# Swaps in a minibinder against a tetratricopeptide repeat-containing protein

The target is a tetratricopeptide repeat-containing protein.

Target sequence: MKNIDKYLFQALDNYPYSLEETTEALDYALSYDAKNVTALCLYARIEAEQLYNYDAAKNYFEEALAINMEAVAVYPHYIDTLLLNEDYDEASKLIDFALTVKGINKMAILLKKVHLLERQLKLKEALKLIKEVKLVVYNNDTYDLEETQKRLEAKKELLKPKKKSKDKKSEKKDKKSKKKND

Starting binder sequence: SEEKREFRRNFIRNLRELAEELDSLADEILEESGNEPLADIFRKVARNVIKRADEKEEALERELAAA

A model of the two together, with the target as the first chain:
């Protein structure tokens, strides 16, 4: 087994439990091969998810994809980072591009699009998309789809208070009429 | 310790070689398509890789000066 594989396995074993051990192992892996896309991707994830250094994370993701634009495992993490940093326009563009990448898990990327729409409070569009995903799902990842749909429906219901206000207005008019009859 | 320093020097060298490759890809993009926005992305990545190489070289020099 090559030294790169040893250090990469060591980094993966320690993430996220010990950042110091994980970053030390990643530095060794990258010192052996600076083009190690998996190591760059894990470094980017540390920067975004543990350190909240979103610019640094984006630089590592961009580097990984410049080395190999067909590294399908990078895209979900890069999209997640853009969503965390509320870079919604960039996330939308990256999602559209990721759906064109050979070998991409299209369902996983479409779920990222549902989350993008949810964060933008475009709940009707998010629900339409998740229903379309359910129609074409071949695998067994239905639990995540159902939980996501339930969350979207609940949020949509919370945004509907206007009809109840109209009913209260009608009741108030009836009370005024009773006062006049006295 | 010298073995550890040799790995760090190799890392710095590999980063600088990667930056040269990314700049060469930017040149190819301009020659093949004239796509300046895409070539600029590759040059930006190359500059960030050089910045990381410089930071690691500076850290190594500080440790050598302290020893």

All structures and effects on binding described here are computed rather than measured, so they may be mistaken.

## The binder's loop and the adjoining helix

Trial 1 swaps Asn35→Asp in the binder's loop, and computed binding goes down. Neither the starting design nor the variant can be placed on the target with confidence, so there are no contacts to explain the cost of the added negative charge. The starting design remains the reference, the best design so far.

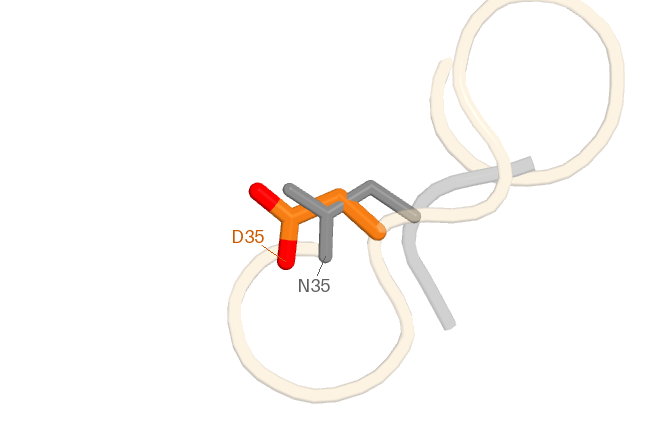
Binder Asn35→Asp, with the old side chain in gray and the new one in orange; target residues, blue in the close-ups, are too distant to be drawn here. Dashes in these pictures mark polar contacts in a single prediction; some don't hold up in repeat predictions, and the text doesn't count them.

Trial 2 makes Leu25→Lys in the binder's first helix, and the modelled interface improves. The binder now takes up a defined position on the target, although Lys25 itself makes no lasting contact with it. The effect may be indirect: replacing a greasy side chain with a charged one could favor one arrangement of the helices over others. Lys25 is carried forward in the new reference.

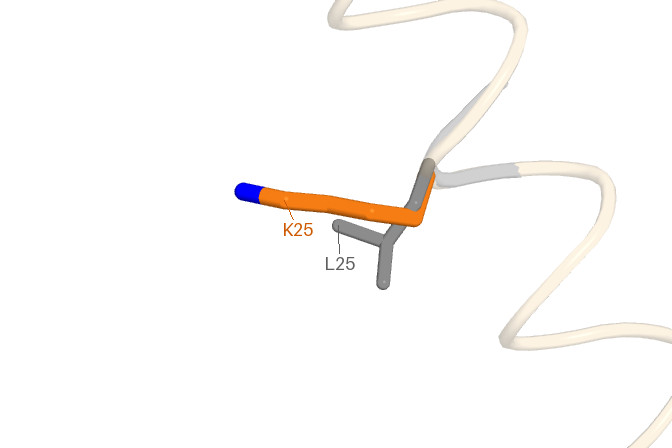
Binder Leu25→Lys, with no target residue near enough to be drawn.

## The surface around target Glu63 and Ala66

Trial 3, Val45→Ile in the binder's second helix, is expected to reduce affinity. Val45 rests against target Glu62, Glu63 and Ala66. Isoleucine keeps the two glutamates but loses Ala66, while elsewhere binder Phe11 picks up target Asp27. The extra methyl group may be enough to shift the binder out of a close fit. Val45 stays.

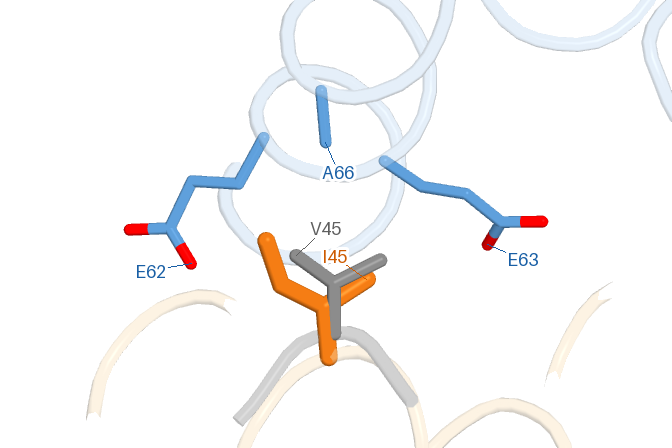
Binder Val45→Ile beside target Glu62, Glu63 and Ala66.

With Leu18→Tyr in the first helix, trial 4 is expected to give a much weaker binder. Leu18 lies against target Ala34 and Lys35, whereas the tyrosine variant has no dependable placement. A rigid ring tipped with a hydroxyl probably needs more room than this site offers, and the swap is dropped.

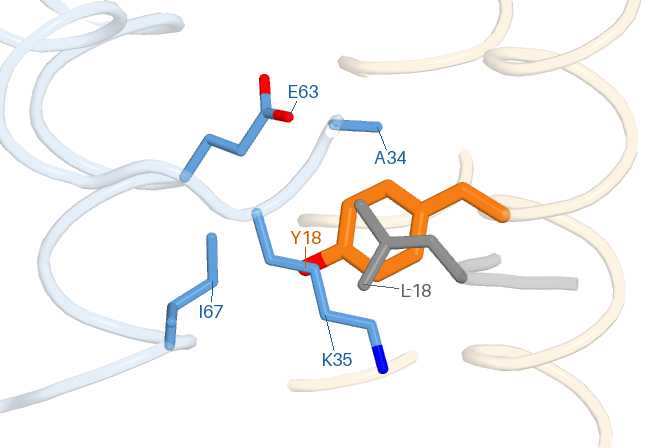
Binder Leu18→Tyr among target Ala34, Lys35, Glu63 and Ile67.

Trial 5 tests Asn48→His in the second helix, and the modelled interface deteriorates. Asn48 forms a hydrogen bond with target Asn59. Histidine also bonds to Asn59 and packs against it as well, so the contacts do not explain the loss. The reference keeps the smaller amide.

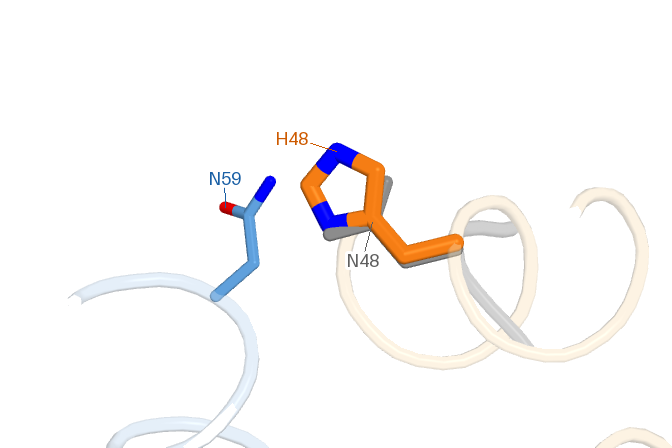
Binder Asn48→His next to target Asn59.

In trial 6, Leu22→Asn in the first helix sends computed binding sharply down. Leu22 covers target Ala66, a nonpolar pairing that shields the alanine's methyl group from water. With asparagine, the binder's position becomes uncertain. A shorter, polar side chain is plausibly a poor partner for that surface, and Leu22 is retained.

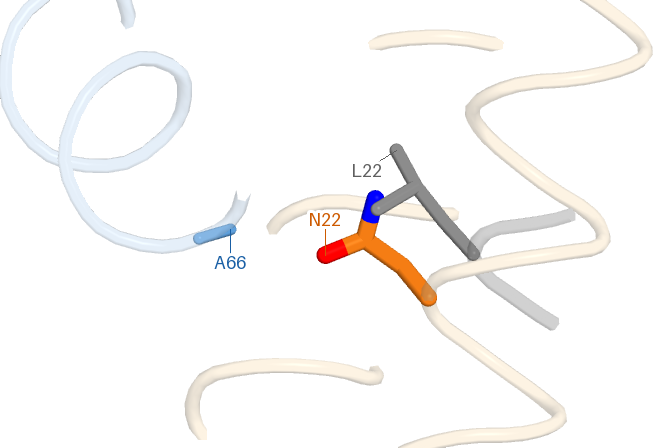
Binder Leu22→Asn opposite target Ala66.

Trial 7 puts Leu22→Ala at the same position, and the modelled interface deteriorates badly. Again, the contact with target Ala66 gives way to an unresolved complex. Since alanine is nonpolar and favors helices, polarity alone cannot account for both results. Leucine's reach and bulk seem to matter, whether for meeting the target or for supporting the binder's own fold. The reference is unchanged.

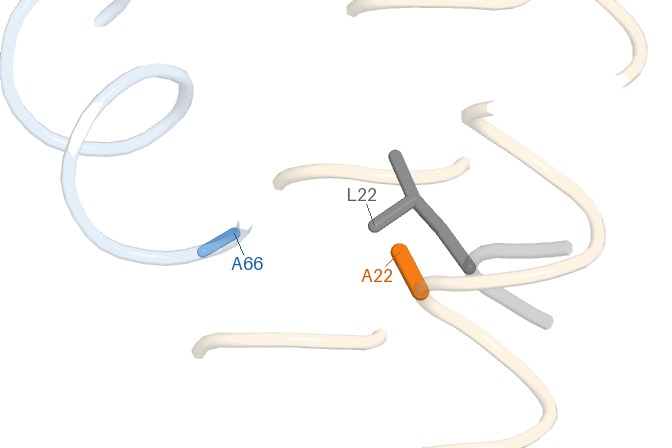
Binder Leu22→Ala opposite target Ala66.

## The target helices carrying Ser31 and Tyr60

Trial 8 introduces Phe11→Tyr in the binder's first helix, a swap expected to enhance affinity. Both rings sit on target Leu30 and Ser31, and no new hydrogen bond appears, so the contacts leave the gain unexplained. The hydroxyl might suit the partly polar surroundings while the ring preserves the packing. Tyr11 joins Lys25 in the reference.

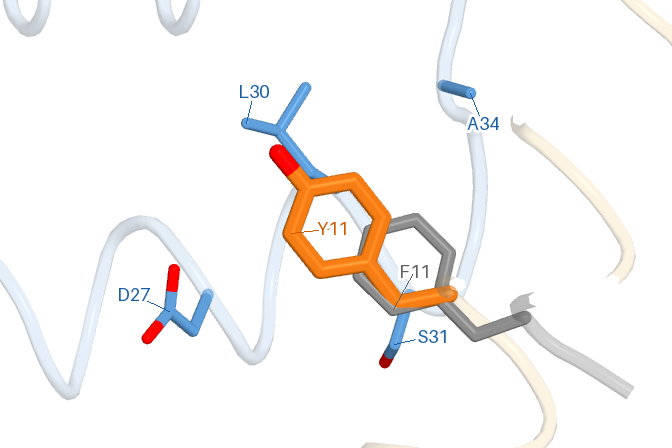
Binder Phe11→Tyr with target Asp27, Leu30, Ser31 and Ala34.

Trial 9 makes Arg52→Trp in the second helix, and computed binding goes down steeply. Arg52 does two jobs, leaning on target Tyr60 and forming a salt bridge with target Glu63. The tryptophan variant finds no convincing position. Its ring cannot supply the positive charge and may be too broad for a space that a flexible arginine fits. Arg52 stays.

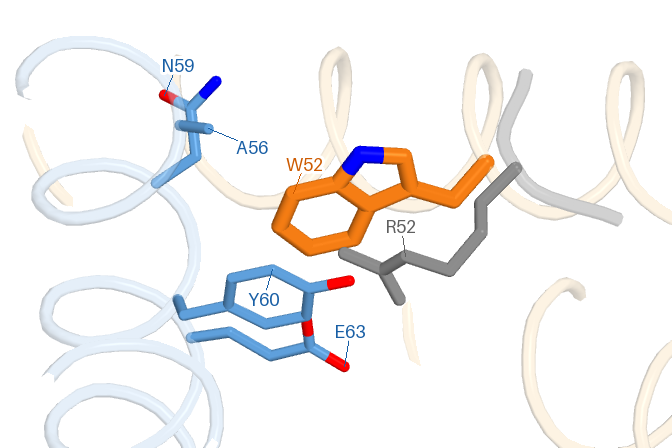
Binder Arg52→Trp near target Ala56, Asn59, Tyr60 and Glu63.

Val45→Lys, in trial 10, is expected to reduce affinity greatly. Valine's seat on target Glu62, Glu63 and Ala66 is lost, along with any reliable placement of the binder. Two nearby glutamates might seem to invite a lysine, but taken with the isoleucine result, this suggests a tight site where compact shape matters more than complementary charge. The swap is discarded.

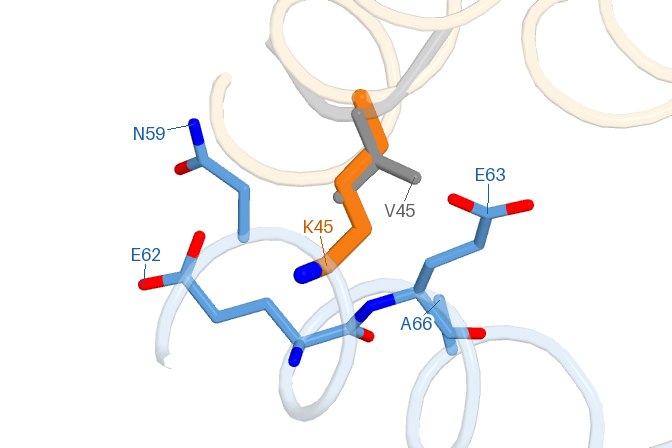
Binder Val45→Lys, overlaid on the reference's pose, with target Asn59, Glu62, Glu63 and Ala66.

Trial 11 combines Tyr11→Ile/Leu15→Met in the first helix, and the result is expected to be a far weaker binder. In the reference, Tyr11 covers target Leu30 and Ser31, while Leu15 only grazes target Ala34. The variant cannot be placed reliably. Losing the flat aromatic surface is a plausible cause, but neither swap is tested alone, so the blame cannot be assigned. Neither is kept.

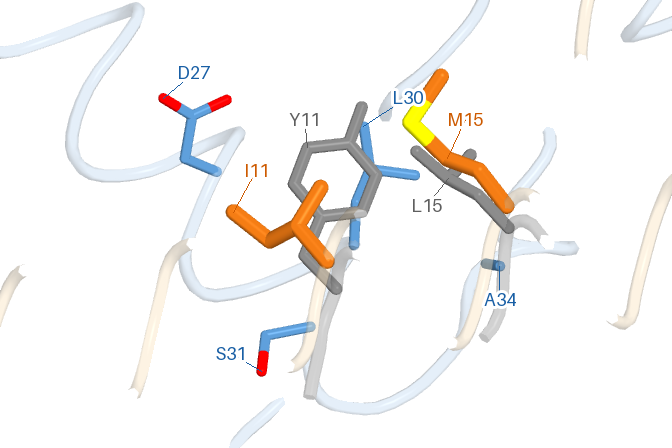
Binder Tyr11→Ile/Leu15→Met with target Asp27, Leu30, Ser31 and Ala34.

Trial 12, Asn14→Ser in the first helix, leaves computed binding about the same. Asn14 makes a hydrogen bond to the backbone of target Ser31, whereas the shorter serine merely brushes target Ala34. That bond apparently contributes little, perhaps because water can satisfy the same groups. The reference retains Asn14.

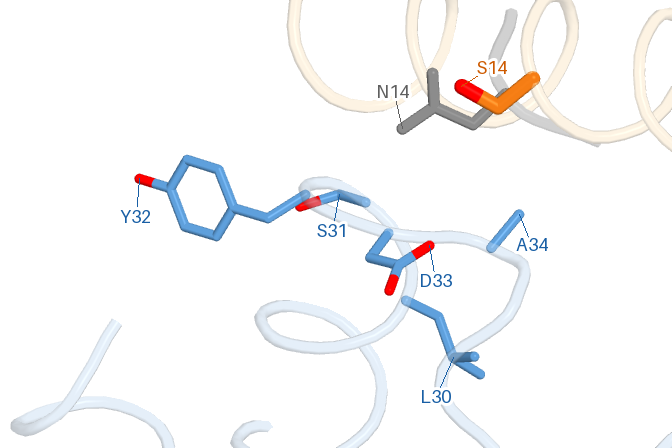
Binder Asn14→Ser alongside target Leu30, Ser31, Tyr32, Asp33 and Ala34.

Trial 13 pairs Phe7→Trp/Glu31→Ala in the binder's first helix, and the modelled interface improves. Trp7 lies on target Tyr28 and Ser31, as phenylalanine does, and its larger ring may cover them more fully. Binder position 31 has no stable contact with the target before or after, though alanine could steady the helix. Either swap or both could be responsible, and both enter the reference.

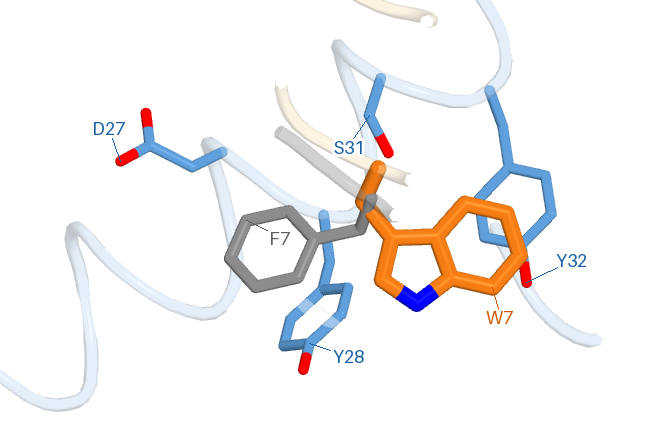
Binder Phe7→Trp with target Asp27, Tyr28, Ser31 and Tyr32.

In trial 14, Arg52→Phe makes the modelled interface deteriorate severely. An aromatic ring could in principle stack on target Tyr60, yet the binder no longer settles into a clear position. As with tryptophan, the salt bridge to target Glu63 becomes impossible and a rigid ring replaces a flexible chain, both of which may contribute. The swap is set aside.

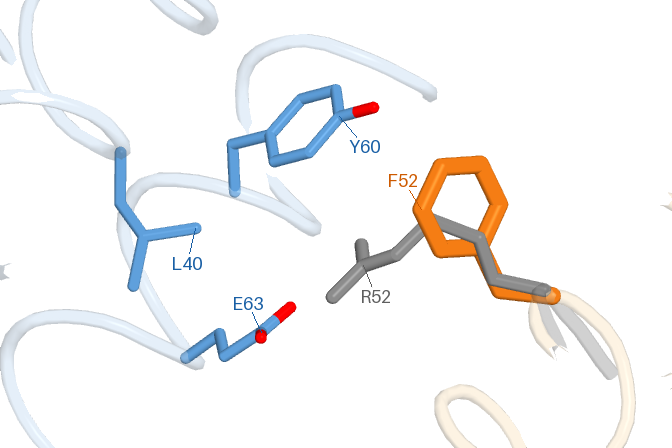
Binder Arg52→Phe, overlaid on the reference's pose, with target Leu40, Tyr60 and Glu63.

Trial 15 applies Leu18→Thr/Arg52→Gln, one swap in each helix, and computed binding goes far down. In the current reference, Leu18 touches target Lys35 and Ile67, and Arg52 still engages target Tyr60 and Glu63. The variant yields no trustworthy complex. Threonine offers less nonpolar surface and glutamine lacks the charge, so both sites may suffer, but their shares cannot be separated. Leu18 and Arg52 remain.

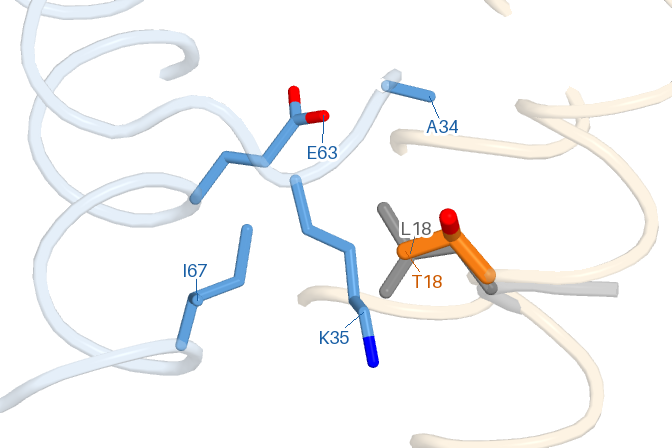
Binder Leu18→Thr among target Ala34, Lys35, Glu63 and Ile67.

Asn10→Leu, the first-helix swap of trial 16, is expected to leave affinity essentially unchanged. Asn10 only just reaches target Ser31, and leucine makes fuller contact with it. Laying a hydrocarbon against a small polar residue probably brings little reward, and the reference keeps Asn10.

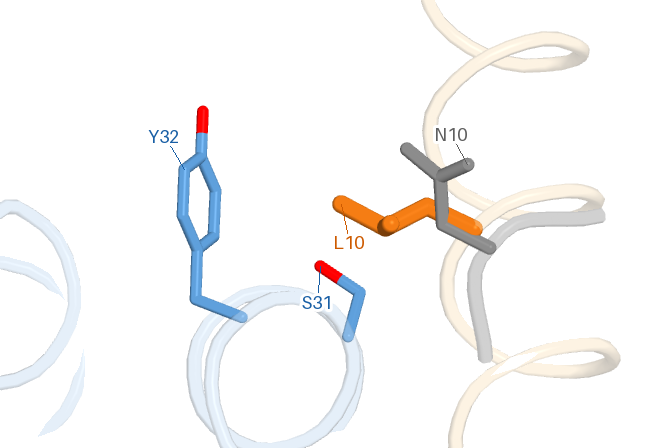
Binder Asn10→Leu near target Ser31 and Tyr32.

## Along the binder's second helix

Trial 17 makes Ile41→Trp, and the variant is expected to be a stronger binder. Ile41 has no persistent contact with the target, whereas tryptophan spreads across target Glu62, Leu65, Ala66 and Met69. Elsewhere, binder Leu22 regains the contact with target Ala66 seen in an earlier reference, and binder Asn48 now packs against target Asn59. The large indole appears to reach a mostly nonpolar patch that isoleucine is too short to cover. Trp41 becomes part of the reference.

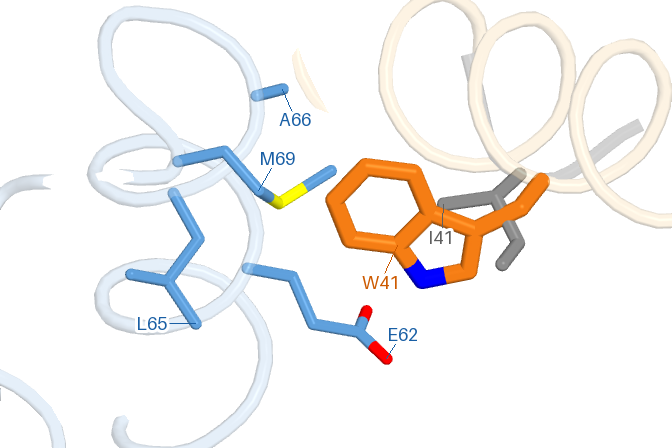
Binder Ile41→Trp with target Glu62, Leu65, Ala66 and Met69.

Trial 18 tests Arg52→Met, and computed binding goes down. Methionine still rests on target Tyr60 but cannot form the salt bridge with target Glu63, which suggests that the charge pair matters in its own right. The loss is milder than with either aromatic ring, possibly because methionine is slender and flexible like arginine, although this variant also carries Trp41. Arg52 is kept.

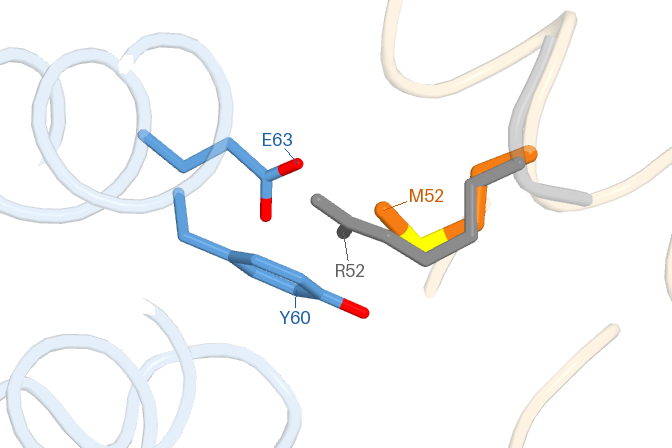
Binder Arg52→Met beside target Tyr60 and Glu63.

## The whole interface

The best design overall is the reference from trial 17, carrying Phe7→Trp/Phe11→Tyr/Leu25→Lys/Glu31→Ala/Ile41→Trp. It is expected to be a far stronger binder than the starting design, and its interface is predicted with confidence.

Final binder sequence: SEEKREWRRNYIRNLRELAEELDSKADEILAESGNEPLADWFRKVARNVIKRADEKEEALERELAAA

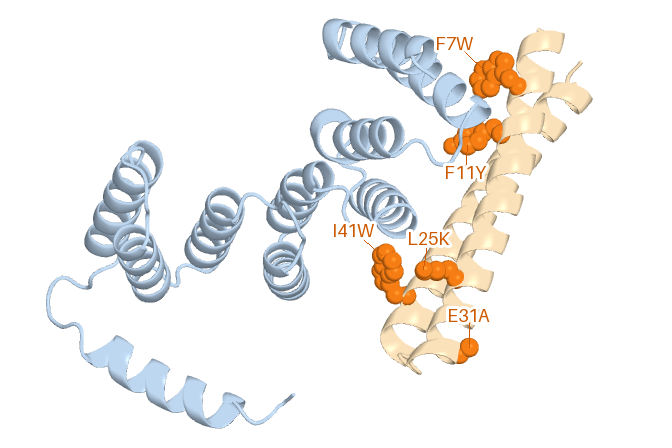
The whole final complex, with the target in pale blue, the binder in pale orange and the side chains that differ from the start as orange spheres.

The predictions favor aromatic side chains in two regions. On the binder's first helix, Trp7 covers target Tyr28 and Ser31, and Tyr11 covers target Leu30 and Ser31, although the gain with Trp7 is seen only together with binder Ala31. On the second helix, a broad ring at position 41 reaches the patch around target Leu65, Ala66 and Met69, with binder Phe42 also lying on the latter two.

In the middle of the interface, the predictions favor aliphatic side chains of closely matched size. Binder Leu18 meets target Lys35, Glu63 and Ile67, binder Leu22 meets target Ala66, and the compact binder Val45 fits against target Glu62, Glu63 and Ala66. Polar partners surround them: binder Arg52 supplies both packing on target Tyr60 and a positive charge for target Glu63, while binder Asn48 offers a hydrogen bond to target Asn59. The model also shows salt bridges from binder Glu21 to target Lys35 and from binder Lys44 to target Glu62, and it places binder Val49 against target Glu63, though no swap tests these. Away from the contacts, lysine is preferred to leucine at binder position 25.

The predictions argue against tyrosine at binder position 18, shorter side chains at 22, larger ones at 45, histidine at 48 and aspartate at loop position 35. Serine at 14 and leucine at 10 make little difference. At position 52 they disfavor every uncharged replacement tried alone, and rigid aromatic rings most of all.